# Reading a nanobody's interface with 4-hydroxybenzoyl-CoA thioesterase

Our starting design is a 113-residue nanobody, modelled with its CDR2 and CDR3 loops and part of its framework against 4-hydroxybenzoyl-CoA thioesterase from Pseudomonadota.

Target sequence: MSKTIIHPVRVEFGDCDPAGIVYFPNFFRWYDAASRNFFHECGVPPWRDTEKTRGIIGTPVVDISSRFVRPATYGDRIEVHSSIVEWNDKTFVMQHEIKRDGELLCEGRDVRVFAIRHPDDPARIKAIPIPADIREMCS

Starting binder: QVQLQESGGGLVQPGGSLRLSCAASGTSSAMTNMGWYRQAPGKERELVASILPGGWLLYAESVEGRFTISRDNVKNTLYLQMNSLKPEDTAMYYCRDVEEQSWGQGTQVTVSS

In silico complex, binder last:
């Protein structure tokens, strides 16, 4: 049914606050990295290539929520388990679960779009309808 | 902890304009992923406009060309300039700070003759 892709991460010194605990915005950066890995593992070309061939510049996050259960610390080996759990007309939802040795550390859901550059304004993007071929590759 | 306070809503005639403000306190960030949502009675809350990471602007199709999102990082304030207002724009408007997972309490916009 839906694919689950695992993205391994090693918690580095620079990911942590002075107490040695992962600084919470880094979980969001890891969800985003896991999203790129998810599409790569599904066979979707890198966004810089899809920009050239079909105008797609990426899948920016429009909204995200996260529930923090246990901290991660320097030196931890964690896994981001990611799936696409909802497809809408122009948005899709990814579920992310960060685990250490099978123990849940945090979970997040992000709402994403496939985006192109706006033709009339270089500061703008447009969300497009979900590309059917990409949806098929990731399902 | 970030606190968000919306203001600038009110009653306006069709074709009119309003400027909504969202003052953020308790944050030193550049407010890199913030947006405006709205909810009309009996409908789901929907995205109106966002400033996304990297500074990209995203608008709902229903408001494109009429609404402009902007921010002032010195004042820590997010704005929504709303022009050419229509009755279907009537809703409670909410400010959202995505990374802080925060909502404001909302400001009512009513477009009626």

Numbering runs sequentially along each chain, with no antibody scheme. The binder's CDR2 pairs backbone to backbone with target Ala123 and Ile125. CDR3 lies along the target strand from Asp63 to Ser66, where binder Arg96 forms a salt bridge with Asp63. Framework residues Glu61 and Glu64 meet target Lys90 and Arg124, respectively.

Every structure and every effect on binding here is a computational judgment, not a measurement. Each step mutates the parent, the best design so far, and only predicted improvements carry forward.

## The CDR2 turn

Binder Trp56 rests against target Ala123 and Ile125. How should a Trp56 to Tyr variant rank against the parent? Below it, by prediction. Tyrosine reaches the same residues, but its smaller ring probably covers this nonpolar patch less fully.

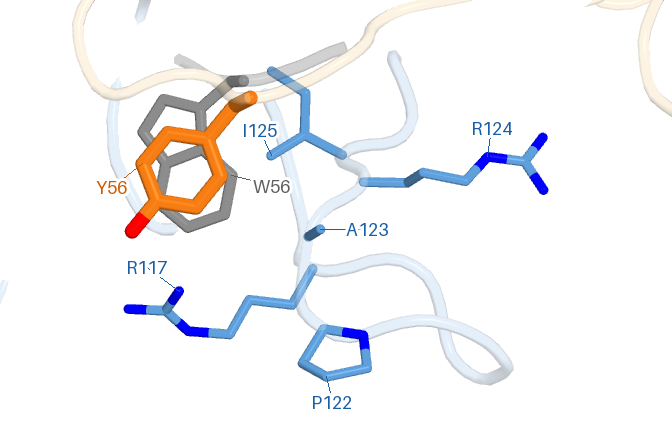
Trp56 to Tyr beside target Ala123, Arg124 and Ile125, with the old side chain gray, the new one orange and target residues blue. In every panel, a dashed line is a polar contact in that particular model; some don't hold up in repeat predictions, and the text doesn't count them.

Binder Gly55 only grazes target Ala123. True or false: Gly55 to Tyr would outperform the parent? False; it is predicted to underperform badly. The variant has no reliable placement on the target. Perhaps the turn needs glycine's backbone freedom or lacks room for a ring.

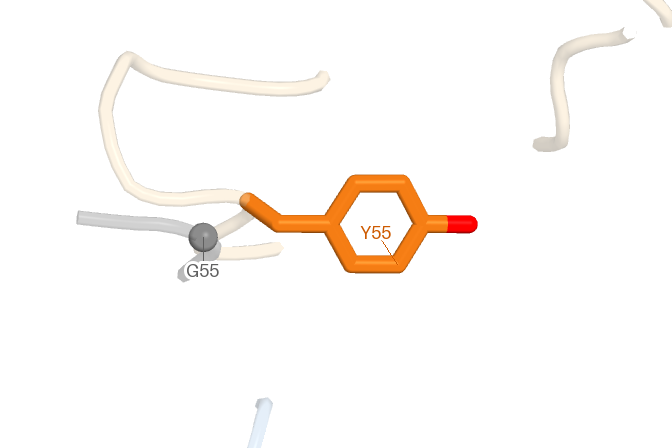
Gly55 to Tyr, with no target residue near enough to draw.

## Along the target strand near Asp63

Binder Val98 sits against target Asp63 and Ile64, while Glu100 brushes target Phe24. Does Val98 to Asn with Glu100 to Arg gain or lose affinity? It loses a great deal of predicted affinity. No convincing bound arrangement emerges, so contacts cannot tell us which mutation is responsible.

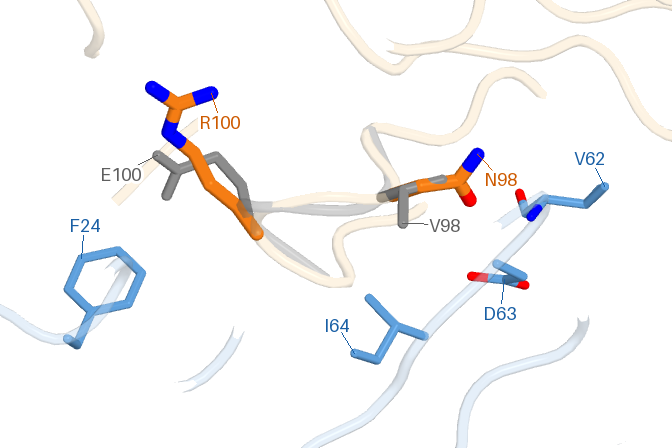
Val98 to Asn and Glu100 to Arg, overlaid on the parent's pose near target Phe24, Asp63 and Ile64.

Take that same Val98, along with binder Met34, which has no steady target contact. Does Met34 to Ile with Val98 to Ala sacrifice binding strength? No, predicted strength improves, and this becomes the parent. Ile34 makes no steady contact either, Ala98 keeps only target Asp63, and binder Arg96 loses its hydrogen bond to the target's Ile64 backbone. These contacts do not explain the gain.

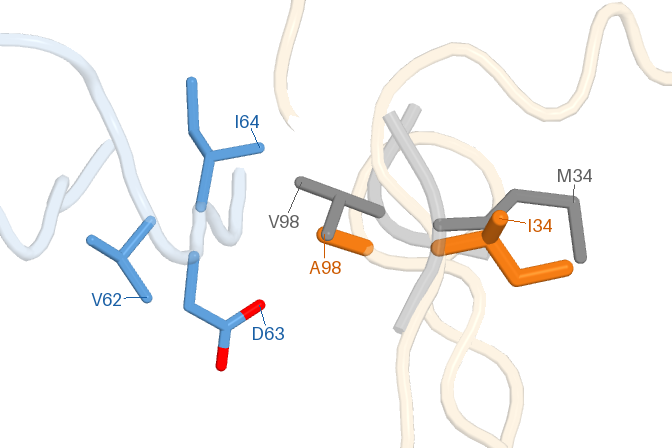
Val98 to Ala and Met34 to Ile, with target Val62, Asp63 and Ile64.

Binder Asn33 hydrogen-bonds to the backbone of target Val61, and Leu52 lies against target Pro60 and Val62. Is Asn33 to Ser with Leu52 to Phe harmful or helpful? Very harmful, the prediction says. The binder's position becomes uncertain. Serine may be too short for the bond, or phenylalanine too bulky for the space.

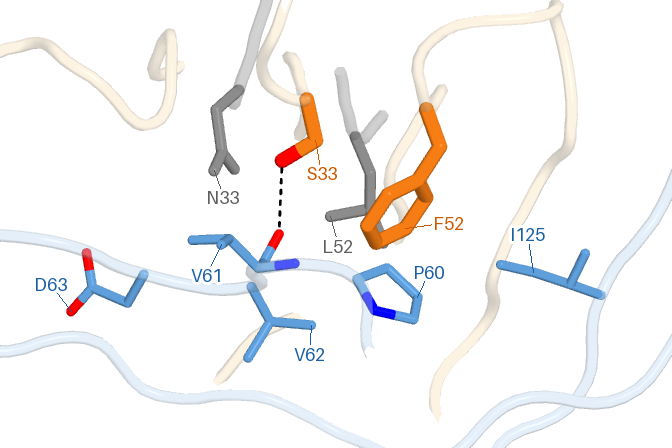
Leu52 to Phe and Asn33 to Ser near target Pro60, Val61 and Val62.

Like Asn33, binder Gln101 hydrogen-bonds to target backbone, at Ser66, and it also touches Ser65. Would you tag Asn33 to Phe with Gln101 to Asn as better, worse or a tie? Worse, as computed. Phe33 meets target Val61 and Val62, and binder Trp56 and Leu58 pick up target Arg124 and Val62, respectively. But Asn101 has no steady contact, and Ala98 leaves target Asp63. The added packing seemingly fails to repay the lost hydrogen bonds.

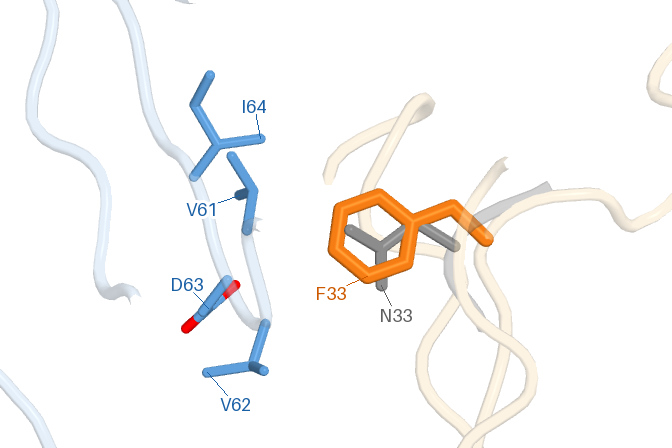
Asn33 to Phe beside target Val61 and Val62.

## CDR2 and its surroundings

Binder Pro53 and Gly55 lightly touch target Val61 and Ala123, respectively. Where should Pro53 to Val with Gly55 to Phe rank? Far below the parent in predicted binding. Val53 has no steady contact, Phe55 still only skims Ala123, and binder Glu99 loses target Phe28. Given the earlier tyrosine, we might suspect the ring at 55, though this step does not isolate it.

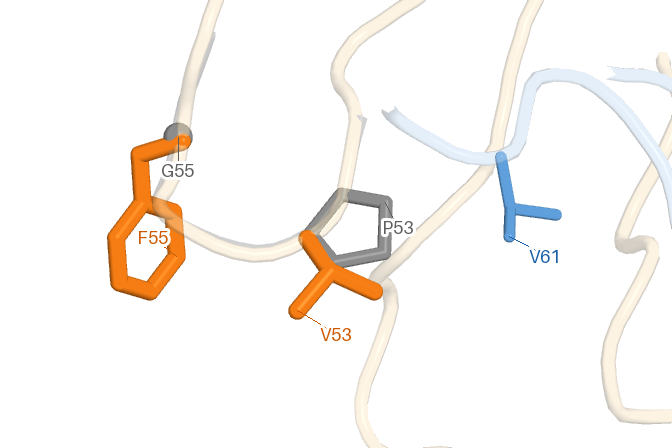
Gly55 to Phe and Pro53 to Val, with target Val61.

Binder Tyr59 leans on target Arg124, while Gln101 holds target Ser65 and Ser66. True or false: Tyr59 to Leu with Gln101 to Asn would beat the parent? False; it is expected to fall far short. No dependable pose is found. Both variants carrying Asn101 lose, suggesting that the amide's reach matters, but each has another mutation.

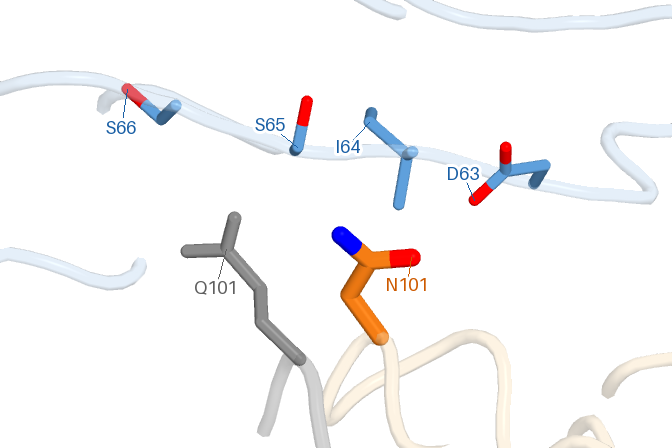
Gln101 to Asn beside target Ser65 and Ser66.

Binder Leu57 pairs its backbone with target Ala123 and Ile125 and packs against Arg124. Does Leu57 to Tyr gain or lose affinity? It loses heavily in the prediction. The complex is no longer confidently placed. Tyrosine has the same backbone groups, but its ring may keep them from lining up.

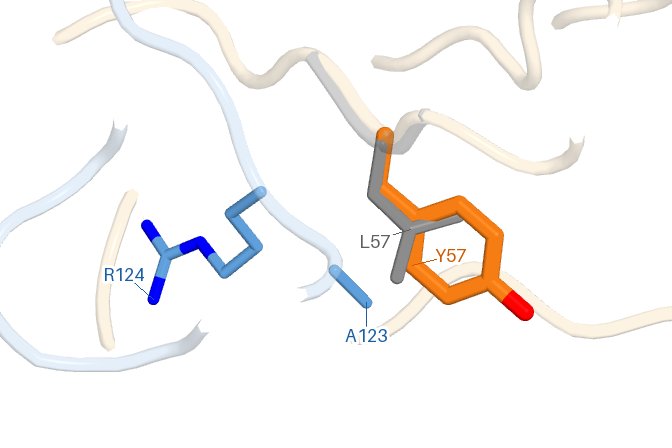
Leu57 to Tyr, overlaid on the parent's pose beside target Ala123 and Arg124.

Return to binder Pro53, grazing target Val61, and Trp56, covering target Ala123 and Ile125. Does Pro53 to Leu with Trp56 to Thr sacrifice binding strength? Yes, modelled strength drops sharply. The pose is unresolved. Losing tryptophan's broad surface is a plausible cause, since even tyrosine falls short there.

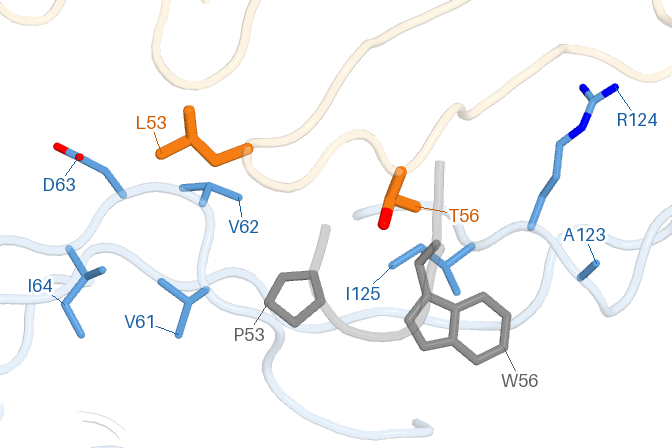
Trp56 to Thr and Pro53 to Leu, with target Val61, Ala123 and Ile125.

## The rim near target Phe24 and Val61

In the current parent, neither Thr32 nor Glu100 steadily touches the target. Is Thr32 to Arg with Glu100 to Tyr harmful or helpful? Helpful, by prediction, and both mutations carry forward. Arg32 just reaches target Pro25, while Tyr100 settles against target Phe24. Contact between aromatic rings is a likely benefit, although this step cannot divide the credit.

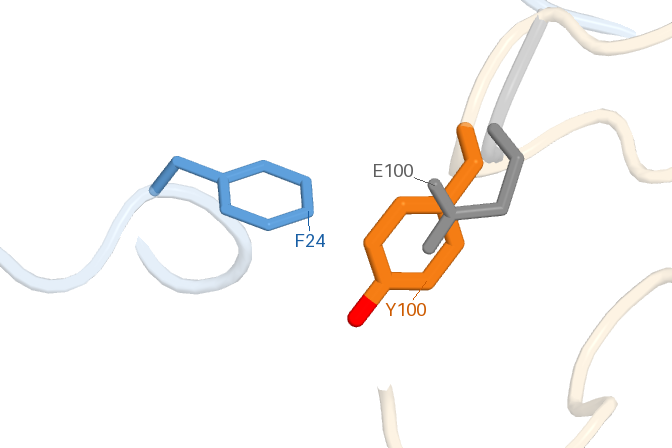
Glu100 to Tyr beside target Phe24.

Binder Pro53 still only brushes target Val61. Is Pro53 to Ile, alone, better, worse or a tie? Far better, as computed, and it becomes the parent. Ile53 has no steady target contact, but binder Leu57 now also packs against target Ala123. Replacing proline may let CDR2 settle more closely. The earlier losses with valine and leucine here may therefore reflect their companion mutations.

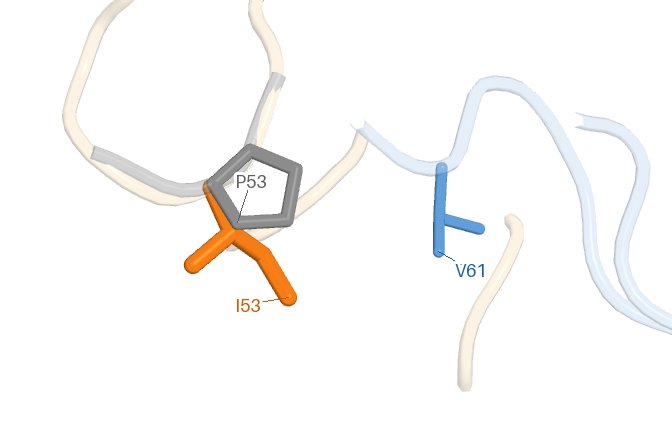
Pro53 to Ile, with target Val61.

## Along target Ala123 to Lys126

Binder Leu57 holds target Ala123 through Ile125, and Leu58 rests on target Ile125 and Lys126. How should Leu57 to Tyr with Leu58 to Val rank? Far below the parent, the prediction says. There is no trustworthy pose. Tyr57 could account for this, given its earlier result, so we learn little about Val58.

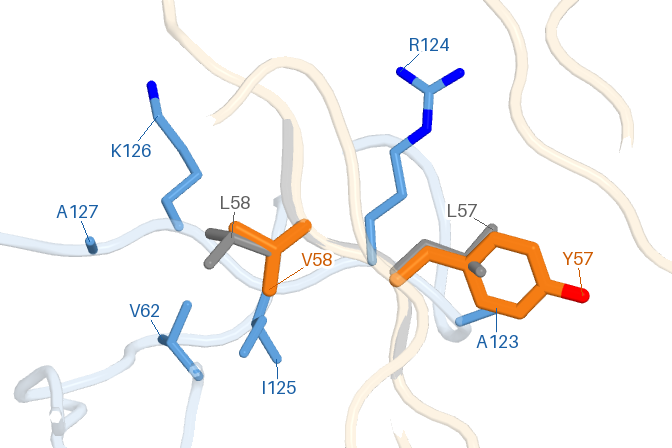
Leu57 to Tyr and Leu58 to Val, overlaid on the parent's pose along target Ala123 to Lys126.

Consider the same leucines, with the same contacts. True or false: Leu57 to Val with Leu58 to Phe would outperform the parent? False; predicted binding is much poorer. The binder finds no clear seat. Both replacements are hydrophobic, which suggests that shape matters at one or both positions.

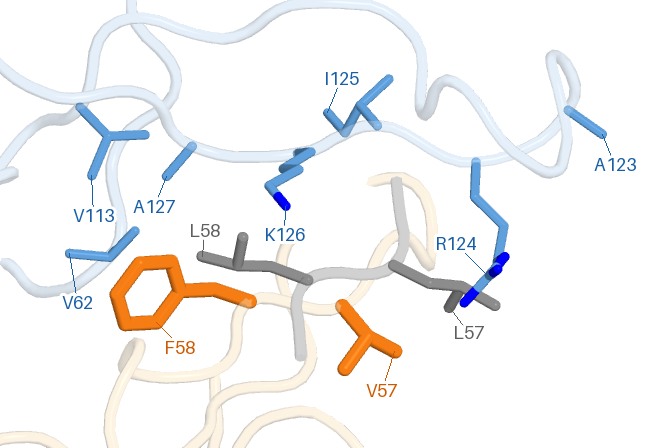
Leu58 to Phe and Leu57 to Val near target Val62, Arg124, Ile125 and Lys126.

Binder Leu58 and Tyr59 together cover target Arg124 through Lys126. Does Leu58 to Gln with Tyr59 to Phe gain or lose affinity? Computed affinity falls steeply. The placement is uncertain. A polar amide may suit target Ile125 poorly, or tyrosine's hydroxyl may matter.

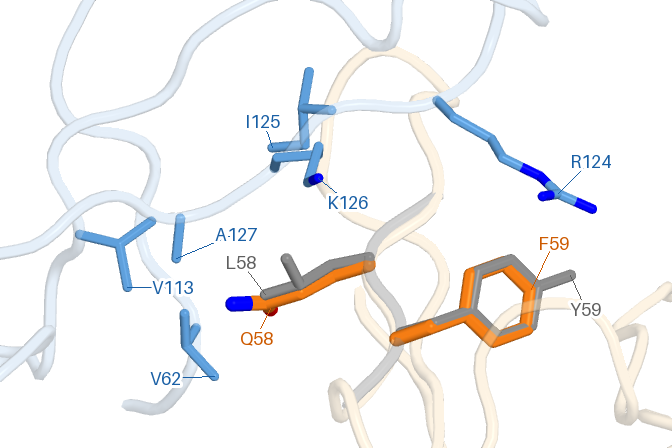
Leu58 to Gln and Tyr59 to Phe, overlaid on the parent's pose near target Arg124, Ile125 and Lys126.

## Aromatic side chains on either side

Binder Ser29 hydrogen-bonds to target Tyr23, and Trp56 now lies against target Ile57, Ala123 and Ile125. Does Ser29 to Phe with Trp56 to Ala sacrifice binding strength? Yes, a large loss is predicted. No reliable complex emerges. One mutation removes a bonding hydroxyl and the other a broad ring, and either could be costly.

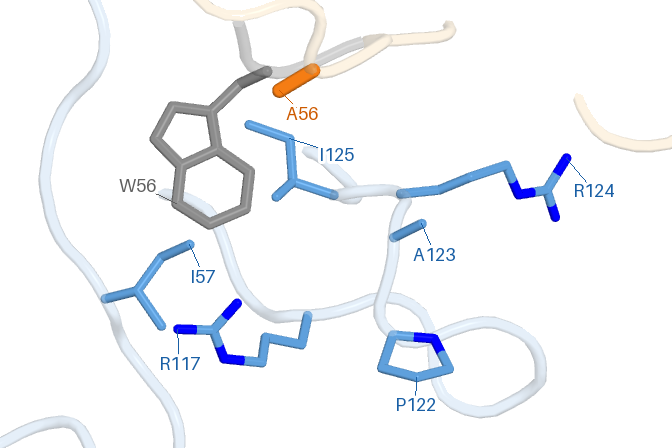
Trp56 to Ala near target Ile57, Ala123 and Ile125.

Binder Tyr100 rests against target Phe24. Is Tyr100 to Gly harmful or helpful? Harmful, by prediction, so tyrosine stays. Gly100 has no steady target contact. This single mutation supports a contribution from the ring, though glycine may also loosen the loop.

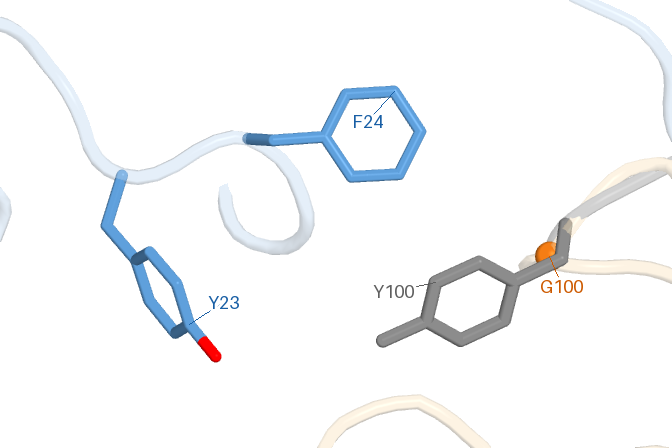
Tyr100 to Gly near target Tyr23 and Phe24.

## The whole interface

The best design carries Thr32 to Arg, Met34 to Ile, Pro53 to Ile, Val98 to Ala and Glu100 to Tyr. It is predicted to bind far better than the start, with a confidently modelled interface.

Final binder: QVQLQESGGGLVQPGGSLRLSCAASGTSSAMRNIGWYRQAPGKERELVASILIGGWLLYAESVEGRFTISRDNVKNTLYLQMNSLKPEDTAMYYCRDAEYQSWGQGTQVTVSS

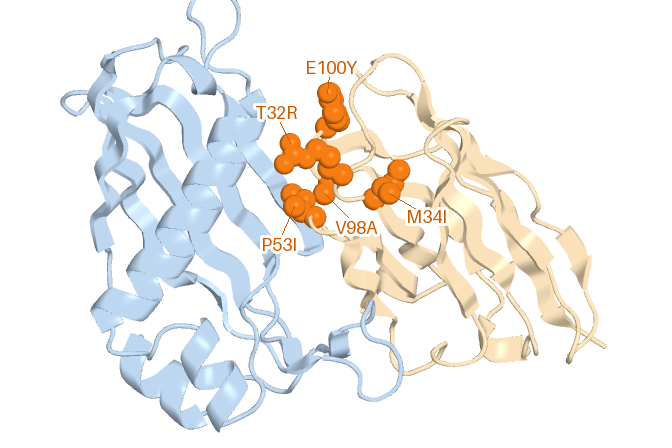
The final complex, with the target pale blue, the binder pale orange and side chains that differ from the start as orange spheres.

What, then, does this target want? The predictions favor a CDR2 paired with the target backbone at Ala123 and Ile125, presenting a broad tryptophan at 56, leucines at 57 and 58, and tyrosine at 59. Glycine at binder position 55 and isoleucine at 53 appear to support that fit indirectly.

Elsewhere, they favor an aromatic ring at binder position 100 against target Phe24, and polar side chains that reach the target's backbone: Asn33 to Val61 and Gln101 to Ser66. The salt bridges from binder Arg96 and Glu61 persist but are untested, while Arg32, Ile34 and Ala98 are supported only as members of pairs.

The predictions argue against aromatic rings at binder positions 55 and 57, smaller side chains at 56, and stripping the ring from 100. More tentatively, they discourage replacing Leu58 or giving up hydrogen bonds to the target's backbone for extra hydrophobic contact.